# Designing a minibinder for an Actinomycetes nucleotidyltransferase

The target is a nucleotidyltransferase from Actinomycetes, possibly a single domain of it.

Target sequence: MTFSPFSGADRLLTDSAGLFATLTGLGLPRGSYVICGSAALYVRGLRERIGDLDVLATGPAWRIAATLGAPRPAPSGYGLAIHHPAVPIEFVDRWTPGWCTDHLIESADVIDGLPFMRLACVLAWKEAARRPKDVPDIAAVHRLRRMWTGR

Starting binder: SLDPDQFSERQRELVRRFIAKQKRNGVKLSDFKNSDEAREALAEFVIGLSAADRKLLEPVVKNEDLARFLRLF

All structures and binding outcomes here come from computation, not measurement.

## Gly48Glu and Leu49Gln

The binder's Gly48 hydrogen-bonds through its backbone to target Arg44, which neighboring Leu49 only grazes. Against the starting design, our first incumbent, the mutant ranks about the same and is set aside. Glu48 keeps that bond, adds a salt bridge to Arg44, and contacts target Leu119. It also approaches the target's negatively charged Asp109, so repulsion may cancel the gains. Gln49 remains peripheral.

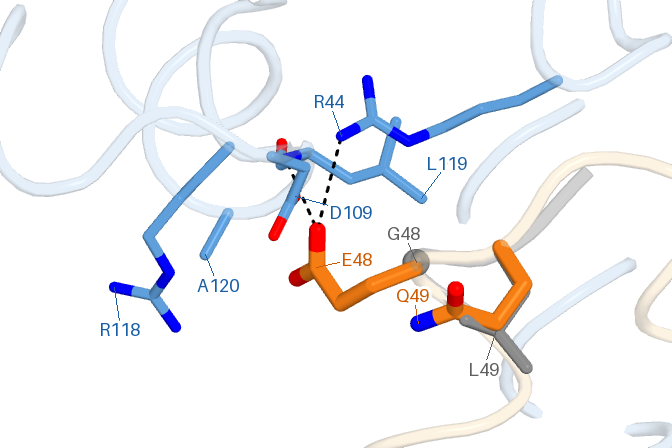
Gly48Glu and Leu49Gln near target Arg44, Asp109 and Leu119, with old side chains gray, new ones orange and target residues blue. Throughout, dashed lines are the polar contacts of just the one model drawn; a bond that most other predictions lack is treated as absent in the text.

## Lys55Arg and Pro59Ala

Neither Lys55 nor Pro59, in the binder's third helix, makes lasting contact with the target. The predicted effect is strongly negative. Arg55 packs against target Phe3 and hydrogen-bonds to Ser7, while Ala59 stays out of contact. These contacts do not explain the loss.

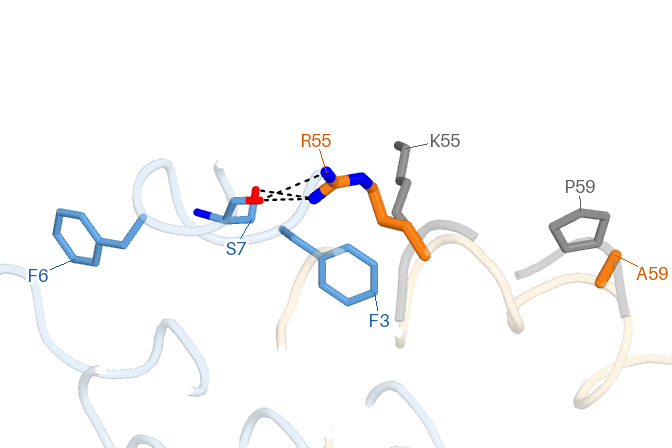
Lys55Arg and Pro59Ala with target Phe3, Phe6 and Ser7.

## Ala43Gly and Lys55His

Ala43, in the binder's second helix, rests against target Trp148, while Lys55 has no regular partner. The ranking hardly moves, and the incumbent stays. Gly43 only brushes target Trp148 and Thr149, but His55 reaches target Thr2 and the binder's Glu44 gains packing against target Arg145. Small losses and gains may balance.

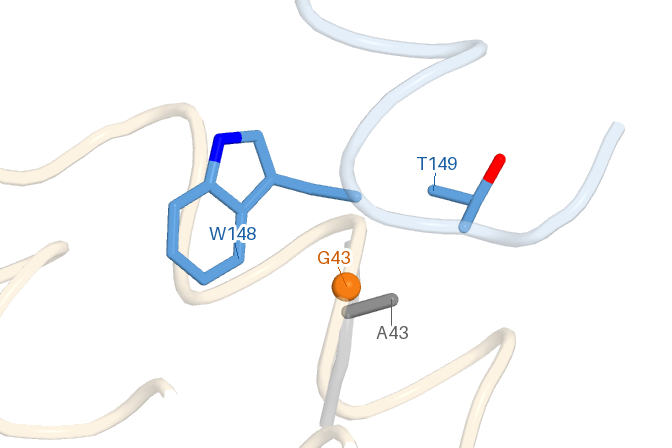
Ala43Gly beside target Trp148 and Thr149.

## Lys21Arg and Asp65Glu

Lys21, in the binder's first helix, just reaches target Asp109, and the loop residue Asp65 has no stable target contact. This mutant ranks better and becomes the incumbent. Arg21 forms a salt bridge with Asp109, despite lying near the target's positive Arg118. Its broad guanidinium group suits a carboxylate and is the likelier source of the gain, since Glu65 makes no steady contact.

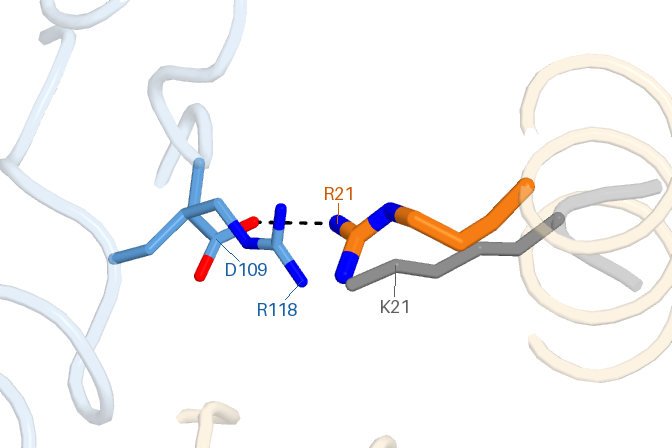
Lys21Arg with target Asp109 and Arg118.

## Gly48Val and Ala51Thr

Gly48 supplies its backbone hydrogen bond to target Arg44, and Ala51 leans on target Ser7. The pair is predicted to destabilize the complex severely, leaving no reliable binding arrangement. Glutamate was tolerated at 48, so glycine is not essential. Valine and threonine both branch close to the backbone, however, and either could crowd the interface or strain a helix.

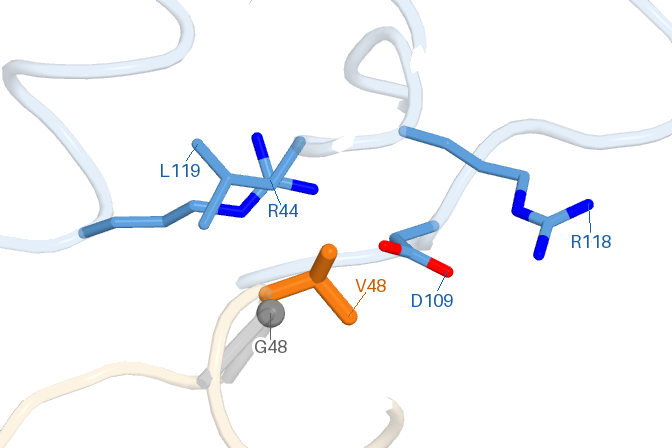
Gly48Val, overlaid on the incumbent's pose, near target Arg44, Asp109, Arg118 and Leu119.

## Arg21Tyr and Glu58Asp

Arg21 pairs with target Asp109, while Glu58 packs on target Trp148 and hydrogen-bonds to the backbone of Met1. The mutant ranks far worse, and its placement on the target is uncertain. Tyrosine cannot form the salt bridge, and the shorter aspartate may fall short of Glu58's partners. Either change could be responsible.

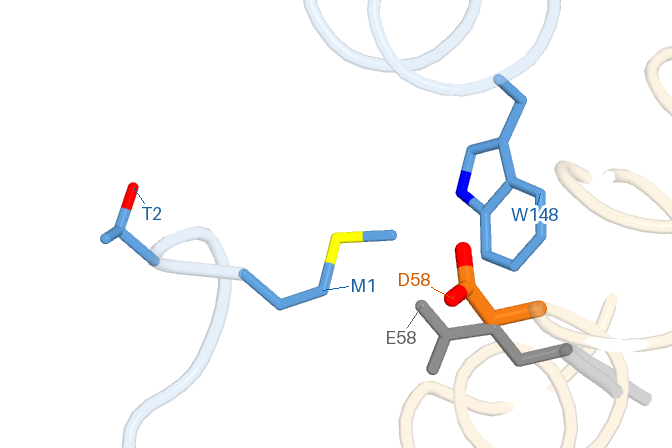
Glu58Asp with target Met1, Thr2 and Trp148.

## Ala51Pro and Lys62Asp

Ala51 sits against target Ser7, and Lys62 skims target Met1. Here the predicted effect is positive, and both mutations join the incumbent. Pro51 packs on target Arg44 and Gly45, and Asp62 forms a salt bridge with target Arg151, which the binder's Arg39 and Val61 now also touch. Proline is often comfortable near the start of a helix, as here, and the charge reversal complements Arg151. Both plausibly help.

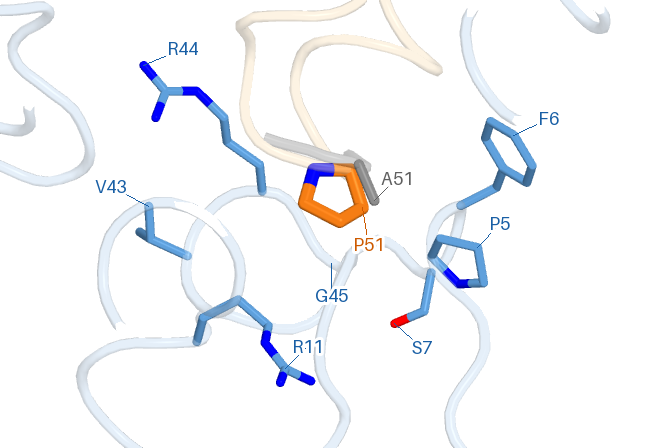
Ala51Pro with target Ser7, Arg44 and Gly45.

## Leu49Tyr and Arg54Leu

Leu49 has only a glancing contact with target Arg44, whereas Arg54 hydrogen-bonds to that residue's backbone and packs on target Leu144 and Trp148. The mutant ranks much worse than the incumbent, with no dependable docking geometry. Leucine lacks arginine's reach and its side-chain hydrogen-bond donors, making position 54 the main suspect, though a bulky Tyr49 could contribute.

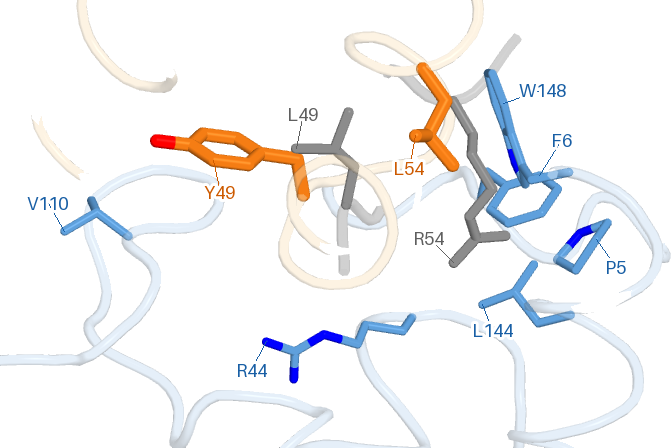
Arg54Leu and Leu49Tyr near target Arg44, Leu144 and Trp148.

## Ala43Phe and Gly48Pro

Ala43 touches target Trp148, and the backbone of Gly48 bonds to target Arg44. A large destabilization of the complex is predicted, and no convincing bound structure emerges. Proline has no amide hydrogen and restricts the backbone, which could disrupt the end of the second helix. Phenylalanine may also be too large beside Trp148.

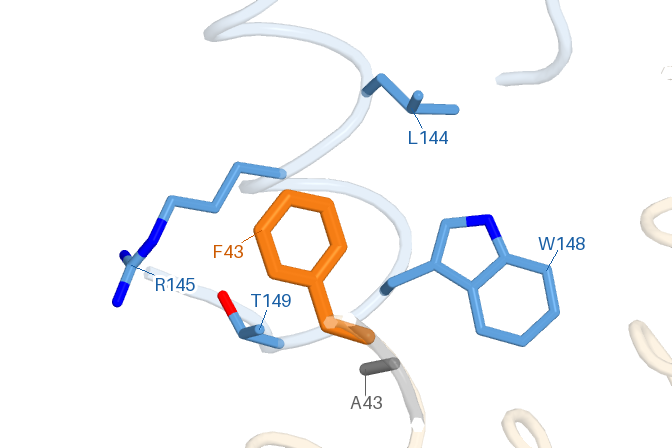
Ala43Phe with target Leu144, Arg145, Trp148 and Thr149.

## Arg21Asp and Arg54Thr

Arg21 holds the salt bridge to target Asp109, and Arg54 spans target Arg44, Leu144 and Trp148. The predicted effect is sharply negative, with the binder's position unresolved. Asp21 would put a negative charge near Asp109, and threonine is probably too short to replace Arg54. Their separate costs are unknown.

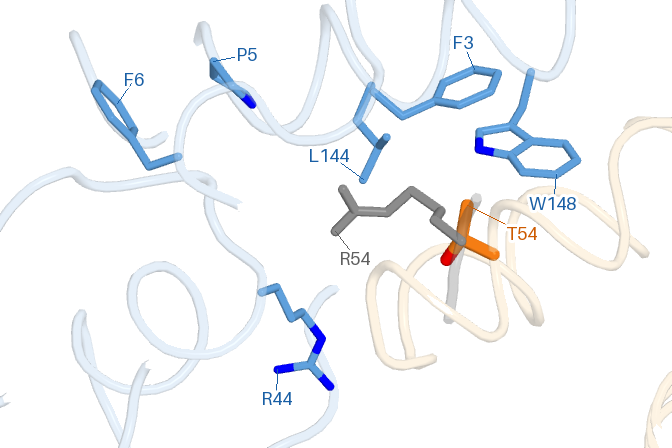
Arg54Thr with target Arg44, Leu144 and Trp148.

## Arg39Gln and Ile47Ala

Arg39 packs on target Arg151 and hydrogen-bonds to its backbone. Ile47 nestles among target Leu119, Leu144, Arg145 and Trp148. This mutant falls to a far worse rank. Ala47 retains Arg145 and Trp148 but loses both leucines, probably leaving a hydrophobic patch underfilled. Gln39 and the binder's Val61 also lose touch with Arg151, so the damage may be shared.

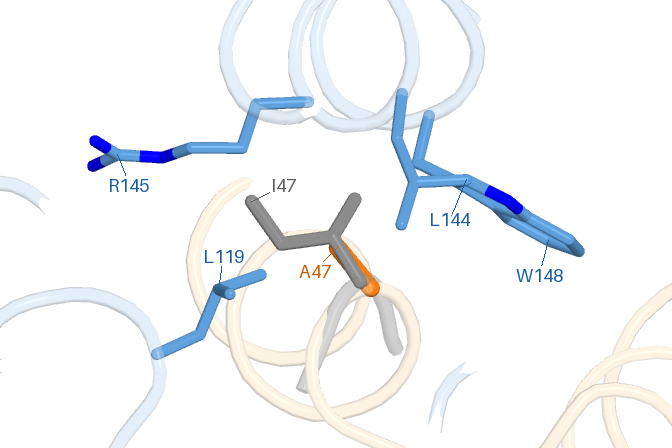
Ile47Ala among target Leu119, Leu144, Arg145 and Trp148.

## Ile47Leu and Pro51Trp

Ile47 covers the target patch around Leu119 and Leu144, and Pro51 lies against target Arg44 and Gly45. Together the mutations are predicted to destabilize the complex greatly, and the binder cannot be placed with confidence. Tryptophan may overfill a spot that accommodates alanine or proline. Leucine's different branching could matter too, but it is not tested alone.

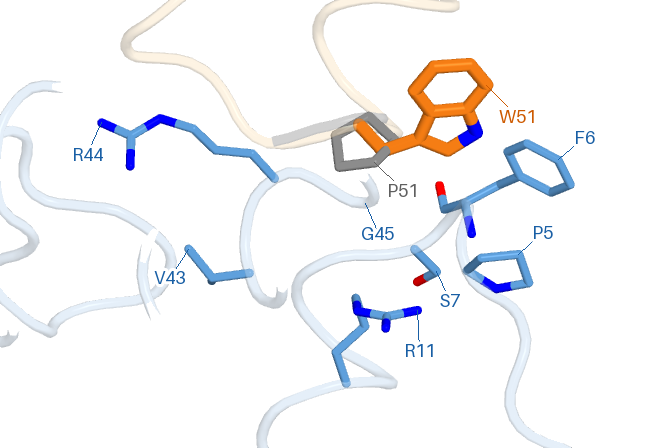
Pro51Trp with target Ser7, Val43, Arg44 and Gly45.

## Arg21Lys and Arg39Met

These binder arginines engage target Asp109 and Arg151, respectively. Replacing them has a large negative predicted effect. Lys21 loses the salt bridge yet remains near target Arg118, apparently keeping the repulsion without the attraction. Met39 makes no lasting contact. The result fits the earlier gain with Arg21, although it does not isolate that residue.

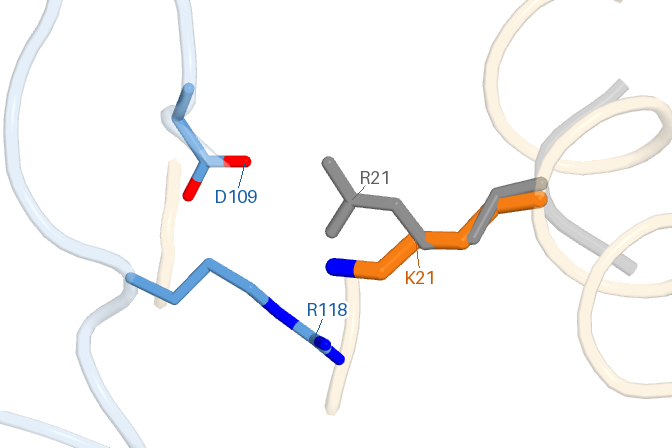
Arg21Lys beside target Asp109 and Arg118.

## Ala43Ile and Ala52Lys

Ala43 contacts target Trp148, while Ala52 has no consistent target partner. The mutant is predicted to stabilize the complex and takes over as the incumbent. Ile43 packs on both Trp148 and Thr149 of the target, and Lys52 makes no steady contact. Added nonpolar packing at 43 is the likelier explanation, and the gain comes even though the binder's Arg39 and Val61 stop packing on target Arg151.

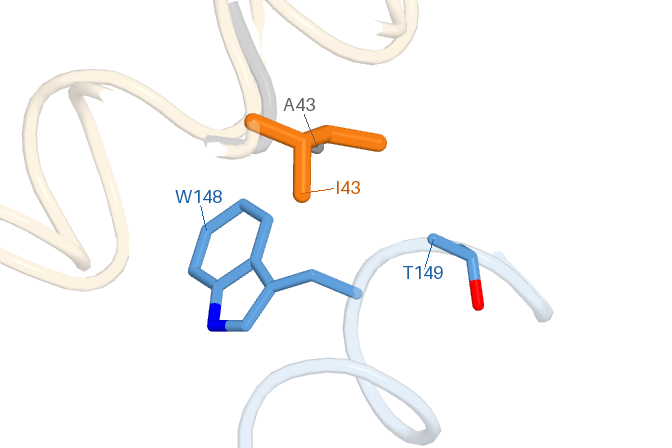
Ala43Ile with target Trp148 and Thr149.

## Leu49Ala and Val61Tyr

Leu49 grazes target Arg44, and Val61 packs against target Trp148. The predicted effect is roughly neutral, so neither mutation is kept. Tyr61 adds a hydrogen bond to the Trp148 backbone and packing on target Arg151, but the binder's Ile47 loses contact with Trp148, perhaps offsetting this. Ala49 is as peripheral as leucine was.

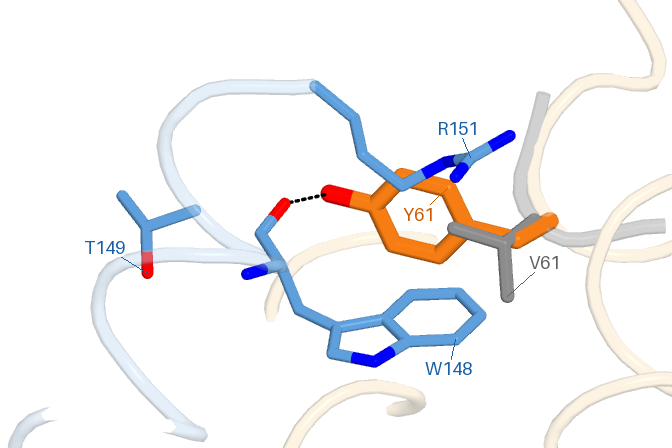
Val61Tyr with target Trp148, Thr149 and Arg151.

## Asn25Asp and Glu58Arg

Asn25, in the binder's first helix, makes no persistent target contact, while Glu58 packs on target Trp148 and Arg151. The mutant ranks level with the incumbent, which is retained. Asp25 gains a salt bridge to target Arg118, while Arg58 keeps Trp148 but loses Arg151. One change may offset the other.

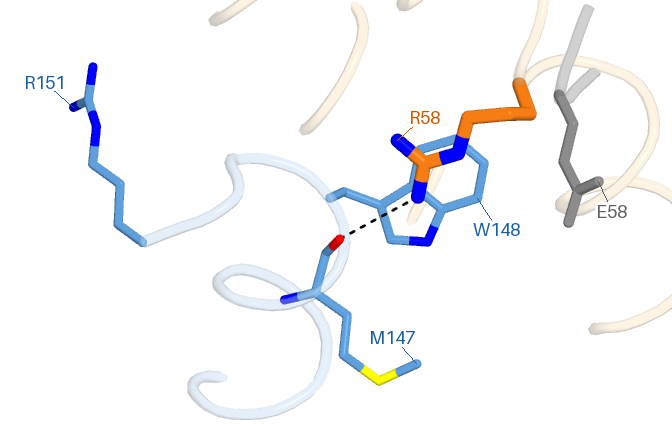
Glu58Arg with target Met147, Trp148 and Arg151.

## The final design

The best design carries Lys21Arg, Ala43Ile, Ala51Pro, Ala52Lys, Lys62Asp and Asp65Glu. It ranks far better than the starting binder, and its interface is predicted with confidence.

Final binder: SLDPDQFSERQRELVRRFIARQKRNGVKLSDFKNSDEAREALIEFVIGLSPKDRKLLEPVVDNEELARFLRLF

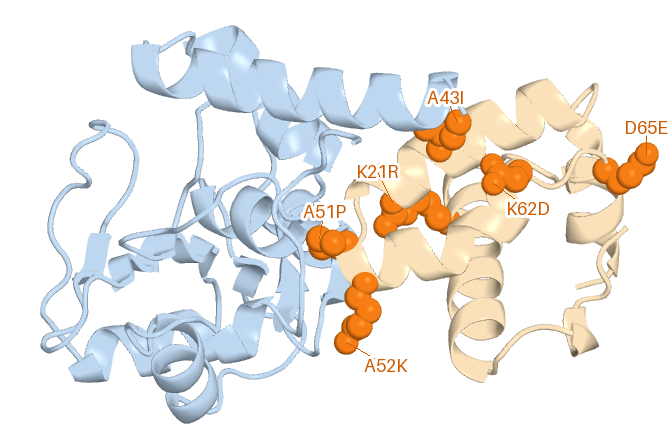
The final complex, with the target pale blue, the binder pale orange and side chains that differ from the start as orange spheres.

## What this target wants from a binder

The predictions favor close packing around target Trp148, supplied by binder Ile43, Val46, Ile47, Arg54, Glu58 and Val61. Position 43 does well with a medium-sized aliphatic side chain, and 47 appears to need enough hydrophobic bulk to reach target Leu119 and Leu144. Near target Arg44, the favored arrangement is a backbone hydrogen bond from binder position 48, a compact proline at 51 and a long, hydrogen-bonding arginine at 54.

Around this core, the predictions favor complementary charges: binder Arg21 with target Asp109, Glu44 with target Arg145, and Asp62 with target Arg151. Extra salt bridges do not guarantee a better rank, as the mutants carrying Glu48 and Asp25 show.

They disfavor replacing binder Arg21 or Arg54, shrinking Ile47, putting valine or proline at 48, and placing large aromatics at 43 or 51. Every mutant changes two residues, so these single-position lessons remain inferences about predicted binding.